# A nanobody against the ribonuclease E inhibitor RraB

The binder covers a strand of RraB from Alteromonadaceae, the sheet beside it and a neighbouring helix. This surface mixes hydrophobic side chains with many positively charged ones.

Target sequence: MVAAKLERIANSGIDISGAHEVEFEFLVNTQKLAKDLVRHFYHPDNSMRTAIKKNRSHSGYIVKLRIDSYLTIKAISENLVWLNKKAKSNFAELESWRVVLRT

Starting nanobody: QVQLVESGGGLVQAGGSLRLSCAASGSTSSIEEWGWYRQAPGKQREVVATSSRGGSPKYADSVKGRFTISRDNDKNTVDLQMNNLKPEDTADYYCRAVVSISEDIEVYYWGQGTQVTVSS

A model of the two together, with the target as the first chain:
């Protein structure tokens, strides 16, 4: 649940106010499908940053997407709805998300 | 916490070589990705090379074939071998480590940087 995950993040002692970099992770069966998915995330303003990595334990691929988002139930849930829709359309599974902190 | 210390910067003539090194100390067991970034005066910081756990190294187009990133997970170090240096490679070079604290949280750690100046 989004609320429970946000609570765990807040309880870790980080300041969750304001915008943060959030990473979403997708499982994809082939490199071609991974590249196809990444094309849907391209924006010239670099607001959607992507990477493709081979899954170390399996034959598939991992697509990572980083965007800036507020750490609120509303913002994260809206992103998840949109990203799940994109994943289904591209034969991918949205597996997880996490916050990325800069020091 | 993780601390990163870069070394190996300096002044070099065009066509020359330098080797940058970055050593991590502290709680280093969860470093998932090493990176070298650079920032020239008046420009945005840009990626130069990255090395992720389980992935092939990636390079900016402007340095492919000239720069090589290598990592040593046992020593918690990452190096950047820079060959055939050009004046446009002049920049502050920064090491970055990406650490997973938990399944919910990653942290970027940055070094203080090392200056590379390539004279014509």
């Amino acid at each position: 649940m989004v609320a429970a995950k946000l609570e765990r993040i807040a309880n870790s002692g980080i300041d969750i106010s304001g915008a943060h970099e959030v990473e979403f992770e997708f499982l994809v069966n082939t490199q071609k499908l991974a590249k196809d998915l990444v094309r849907h995330f391209y924006h010239p303003d670099n607001s959607m940053r992507t990477a493709i990595k081979k899954n170390r334990s399996h034959s598939g691929y991992i697509v990572k997407l980083r965007i800036d988002s507020y750490l609120t139930i509303k913002a994260i849930s809206e992103n998840l709805v949109w990203l799940n829709k994109k994943a289904k359309s591209n034969f991918a599974e949205l597996e997880s998300w996490r916050v990325v902190l800069r020091t | 916490q993780v601390q990163l210390v870069e070394s190996g910067g300096g002044l070099v003539q065009a066509g020359g070589s330098l080797r940058l090194s970055c050593a991590a100390s502290g709680s280093t067991s969860s470093i998932e990705e090493w990176g070298w970034y650079r920032q020239a005066p008046g420009k945005q910081r840009e990626v130069v090379a990255t090395s992720s756990r389980g992935g092939s190294p990636k390079y900016a187009d402007s340095v492919k074939g000239r720069f090589t990133i290598s990592r040593d997970n046992d020593k918690n170090t990452v190096d950047l071998q820079m060959n055939n240096l050009k004046p446009e490679d002049t920049a502050d070079y920064y090491c970055r480590a990406v650490v997973s604290i938990s399944e919910d949280i990653e942290v970027y750690y940055w070094g203080q940087g090392t200056q590379v100046t390539v004279s014509s």

Numbering runs sequentially along each chain, without an antibody scheme. All structures and binding effects here are predictions, not experimental findings. Mutations are always in the binder, whose CDR3 loop pairs backbone to backbone with the target strand around V99 and L101.

## The paired strand and the sheet beside it

The first variant combines S to D at position 52 with E to L at position 106. Binder S52 has no stable contact, while E106 packs on target R98 and V100 and forms a salt bridge with R66, but lies near acidic E23. The predicted takeaway is that binding improves greatly, so both mutations are kept.

D52 meets target K53, and L106 packs on target E23, R98 and V100. Binder E32 and E33 gain salt bridges to target R98 and R66, respectively. Relieving repulsion with E23 may help, but neither mutation can take sole credit.

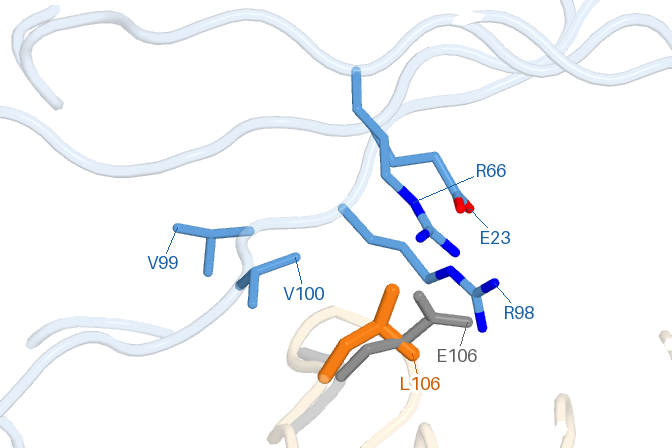
E to L at position 106 near target E23, R66, R98 and V100, with the old side chain gray, the new one orange and the target blue. Only one of the repeated predictions is pictured each time, with dashes for its possible hydrogen bonds; the text counts only contacts that most of the models share.

Next is L to I at position 106, where leucine touches target E23, R98 and V100. This variant is predicted to bind worse. Isoleucine keeps the backbone pairing but loses E23, and branching close to the backbone may fit less well here.

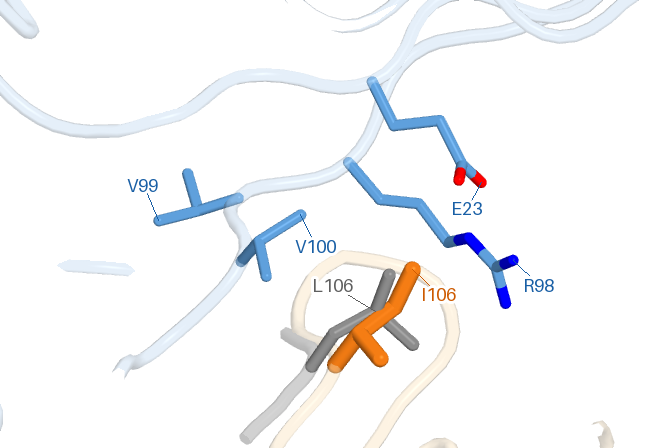
L to I at position 106 near target E23, R98 and V100.

E to D at position 33 shortens the CDR1 side chain that pairs with target R66. With it in place, the binder is expected to fall far below the running best. The salt bridge survives, but D33 sits near target E23, suggesting repulsion, and binder Y108 stops packing on target E21.

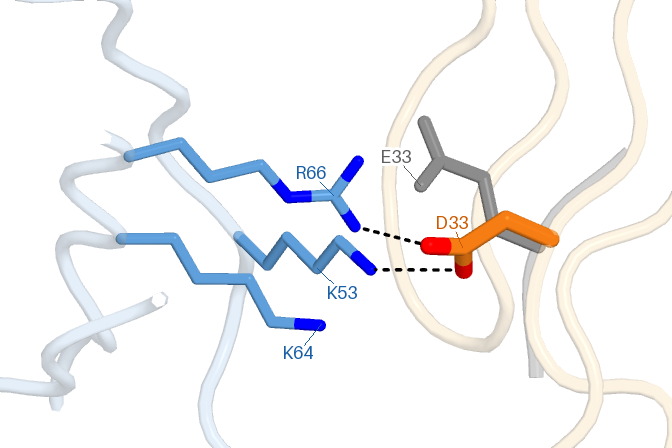
E to D at position 33 near target K53, K64 and R66.

## The rim of the interface

G to A at position 54 replaces a CDR2 glycine that grazes target K53, K54 and R56. The mutation lowers predicted affinity. Alanine makes no lasting contact, and the contacts offer little further explanation.

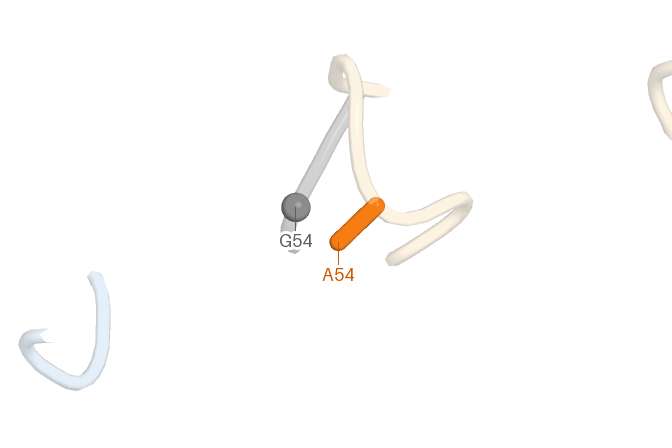
G to A at position 54, with the old binder laid onto the new pose and no target residue close enough to draw.

V to L at position 98 enlarges a CDR3 residue that only brushes target R66. If it goes ahead, the running best is expected to be outperformed, and L98 is carried forward. Leucine is just as marginal a contact. Binder R96 is no longer close to target R66, which may ease repulsion, although binder E33 loses its salt bridge there.

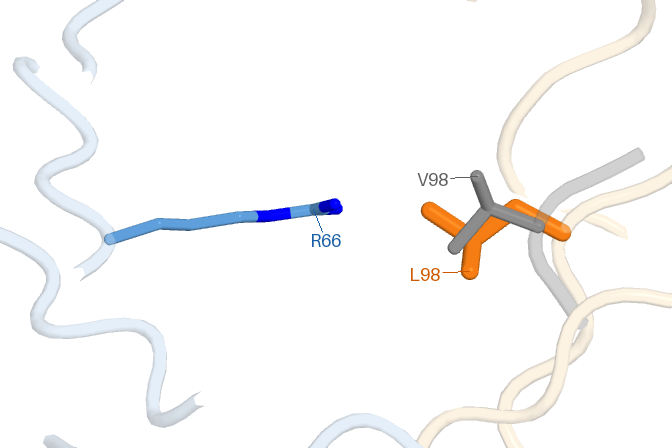
V to L at position 98 near target R66.

E to D at position 32 shortens the binder's salt-bridge partner for target R98. The predicted effect on binding is neutral, so E32 stays. D32 loses the bridge and only skims target K53, while binder S100 gains a hydrogen bond to target R98, perhaps compensating.

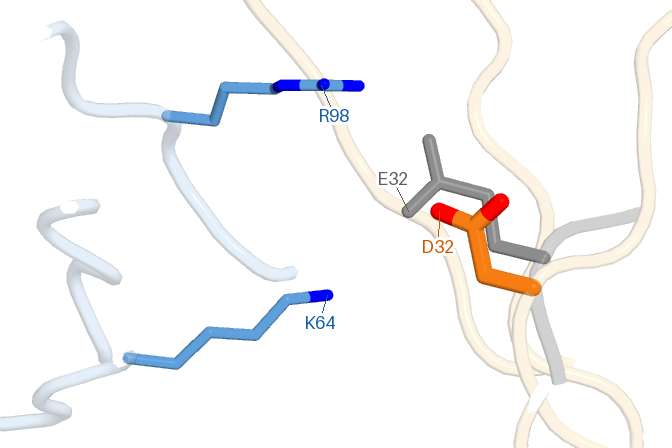
E to D at position 32 near target K64 and R98.

## The helix, the CDR2 loop and the strand's far end

I to V at position 105 trims a side chain nestled against target I9, I14 and L101. Here the prediction is that binding deteriorates. Valine reaches the same residues, but with one carbon fewer it probably fills this hydrophobic patch less completely.

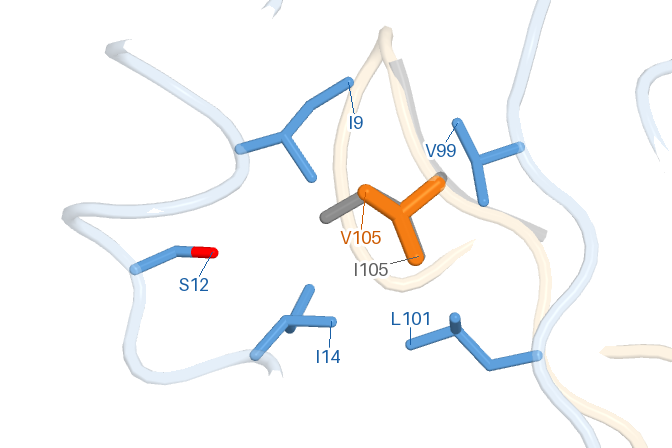
I to V at position 105 near target I9, I14 and L101.

R to K at position 53 alters a binder residue lying near the like-charged target R56. The variant is predicted to bind about equally and is not kept. The new lysine makes a hydrogen bond involving the backbone with target K53, apparently to little net effect.

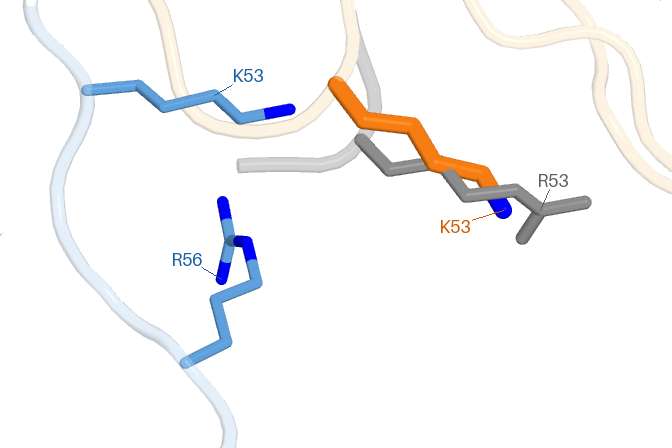
R to K at position 53 near target K53 and R56.

D to S at position 52 comes together with Y to H at position 108. Binder D52 grazes target K53, while Y108 hydrogen-bonds to target R66 and packs on V100 and R102. With both in place, the binder badly underperforms the running best in the prediction.

S52 has no stable contact, and H108 keeps the packing but loses the bond to R66. Histidine's shorter reach is a plausible cause, though the two mutations cannot be separated.

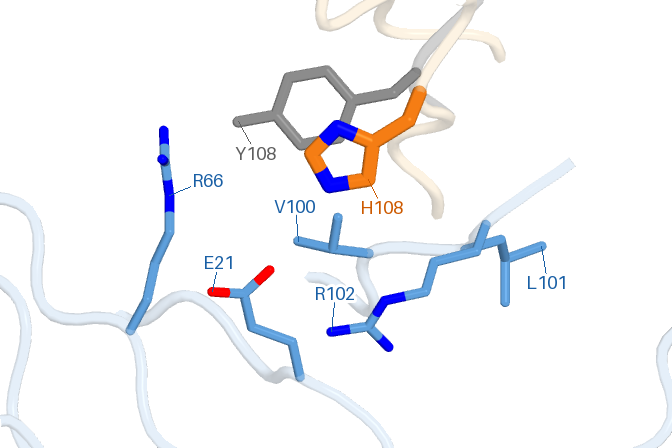
Y to H at position 108 near target R66, V100 and R102.

R to E at position 53 reverses the binder's charge beside target R56. This leaves predicted affinity essentially unchanged, and R53 stays. E53 packs on R56 without forming a salt bridge. With arginine, lysine and glutamate faring alike, charge seems to matter little here.

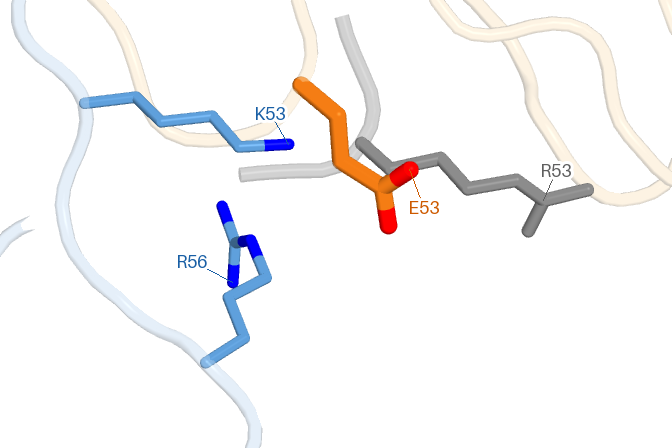
R to E at position 53 near target K53 and R56.

D to E at position 104 lengthens a residue that forms salt bridges with target K5 and R8 and packs on I9. If it goes ahead, the running best is expected only to be matched, so D104 remains. Glutamate keeps the R8 bridge and trades the K5 bridge for packing alone, suggesting that either acid suits this basic helix.

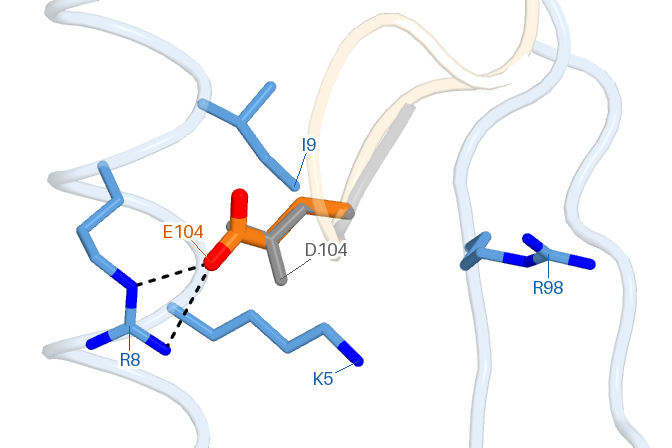
D to E at position 104 near target K5, R8 and I9.

E to L at position 32 is paired with G to D at position 54. Binder E32 bridges to target R98, and G54 shares a backbone hydrogen bond with target K54. The predicted effect is neutral, and neither is kept. L32 hardly reaches R98, while D54 packs on target R56. A gain and a loss could be cancelling.

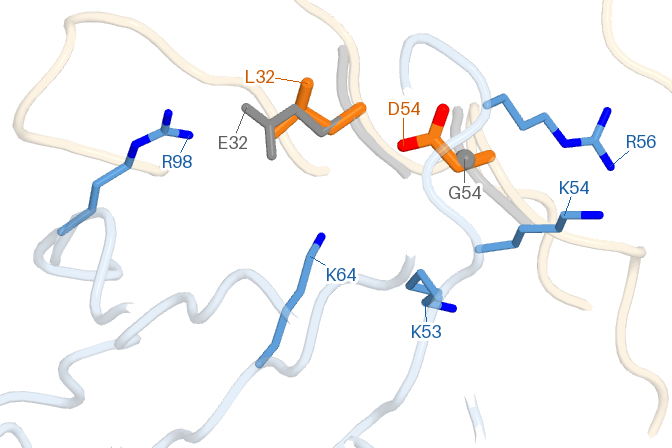
G to D at position 54 and E to L at position 32 near target K54, R56 and R98.

## Along the CDR3 loop

L to D at position 98 accompanies D to K at position 104. Binder L98 brushes target R66, and D104 pairs with target K5 and R8. The predicted takeaway is that binding deteriorates sharply. The variant has no reliable modelled placement, so its contacts are unknown. Lysine facing a basic helix is a likely problem, but D98 may also contribute.

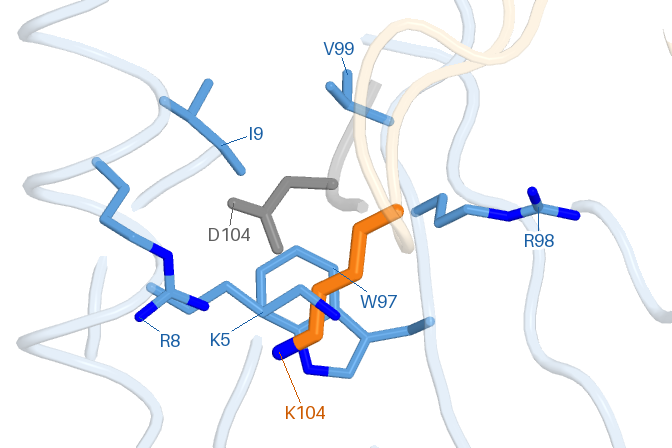
D to K at position 104 near target K5, R8 and I9, with the variant laid onto the earlier design's pose.

V to A at position 99 shrinks a binder residue with no regular target contact. This variant is predicted to bind better and becomes the running best. Alanine makes no contact either, but binder Y108 gains a backbone hydrogen bond with target T103, and binder Y109 packs there. The smaller side chain may let the loop settle along the strand.

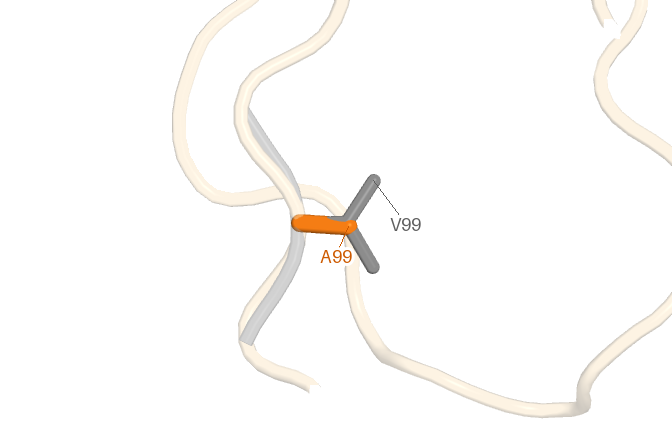
V to A at position 99, with no target residue close enough to draw.

Y to N at position 108 removes the ring that packs on target R66, V100 and R102, along with the hydroxyl that can bond to R66. With it in place, the binder is expected to trail the running best by a wide margin. Asparagine retains only backbone-mediated bonds, which suggests that tyrosine's side chain is a major anchor.

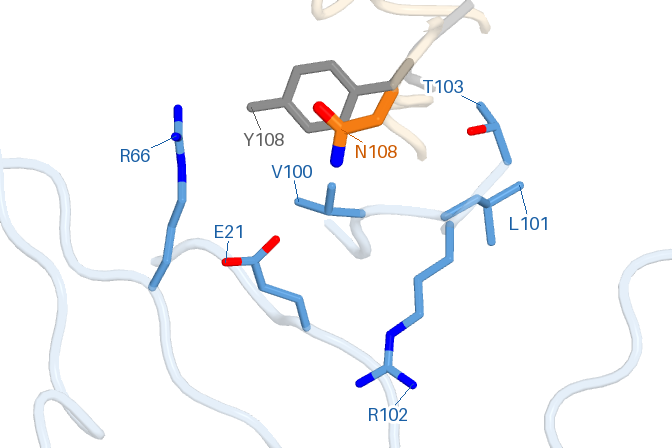
Y to N at position 108 near target R66, V100 and R102.

L to M at position 106 replaces the leucine now resting on target R98 and V100. This reduces predicted affinity. Methionine keeps those contacts and reaches target E23, but binder I105 loses target I14 and binder V107 loses target L101. The longer, more flexible chain may unsettle its neighbours.

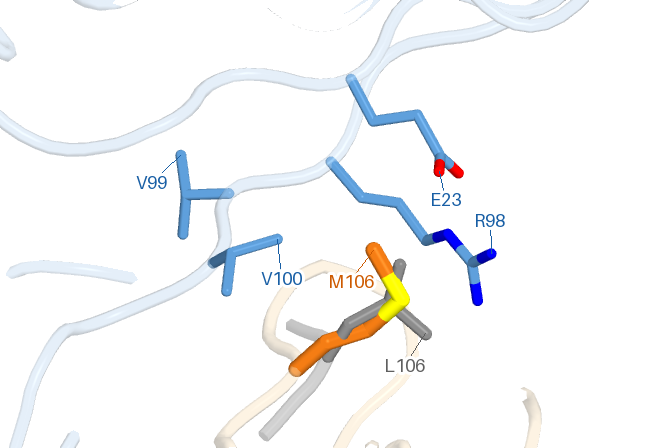
L to M at position 106 near target E23, R98 and V100.

G to D at position 54 is combined with Y to D at position 108. Binder G54 bonds to the backbone of target K54, and Y108 lies across target R66, V100 and R102. If both go ahead, the running best is expected to remain by far the better binder.

D54 packs on target R56. D108 forms a salt bridge with target R66, but loses the ring's packing and sits near acidic target E21. The asparagine result points toward position 108, though this pair does not isolate it.

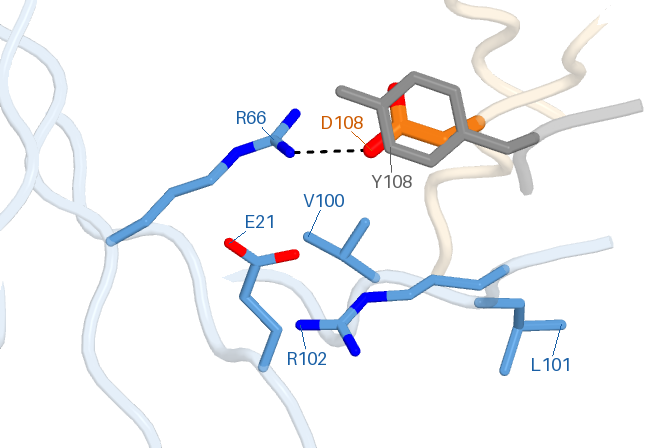
Y to D at position 108 near target E21, R66, V100 and R102.

## The whole interface

The best design carries D52, L98, A99 and L106. It is predicted to bind far better than the start, with moderate confidence in the modelled interface.

Final nanobody: QVQLVESGGGLVQAGGSLRLSCAASGSTSSIEEWGWYRQAPGKQREVVATSDRGGSPKYADSVKGRFTISRDNDKNTVDLQMNNLKPEDTADYYCRALASISEDILVYYWGQGTQVTVSS

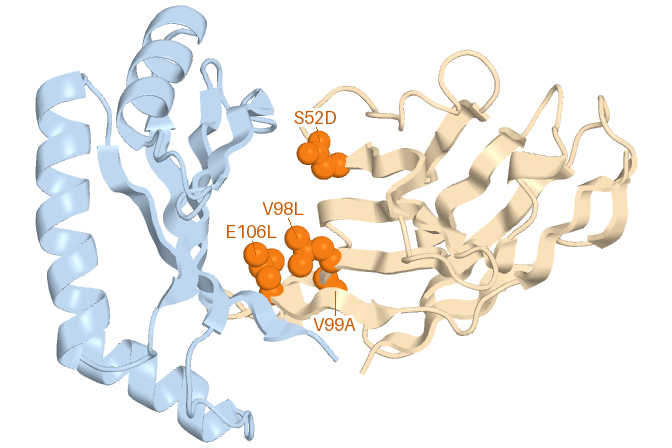
The final complex, with the target pale blue, the binder pale orange and side chains that differ from the start as orange spheres.

The predictions favor a CDR3 paired with the target strand from V99 to T103, with binder positions 104 to 108 carrying the interface. They favor an acid at 104 for target K5 and R8, isoleucine at 105 for the patch around target I9 and L101, leucine at 106 over target R98 and V100, and tyrosine at 108 against target R66, V100 and R102. Leucine at binder position 98 and alanine at 99 seem to help indirectly, while positions 32 and 53 appear tolerant.

The predictions argue against aspartate at 33, alanine at 54, valine at 105, isoleucine or methionine at 106, small polar residues at 108 and, less certainly, a positive charge at 104. Although this surface is rich in basic residues, acidic E21 and E23 lie among them, and a salt bridge appears to be a poor substitute for well-fitted packing.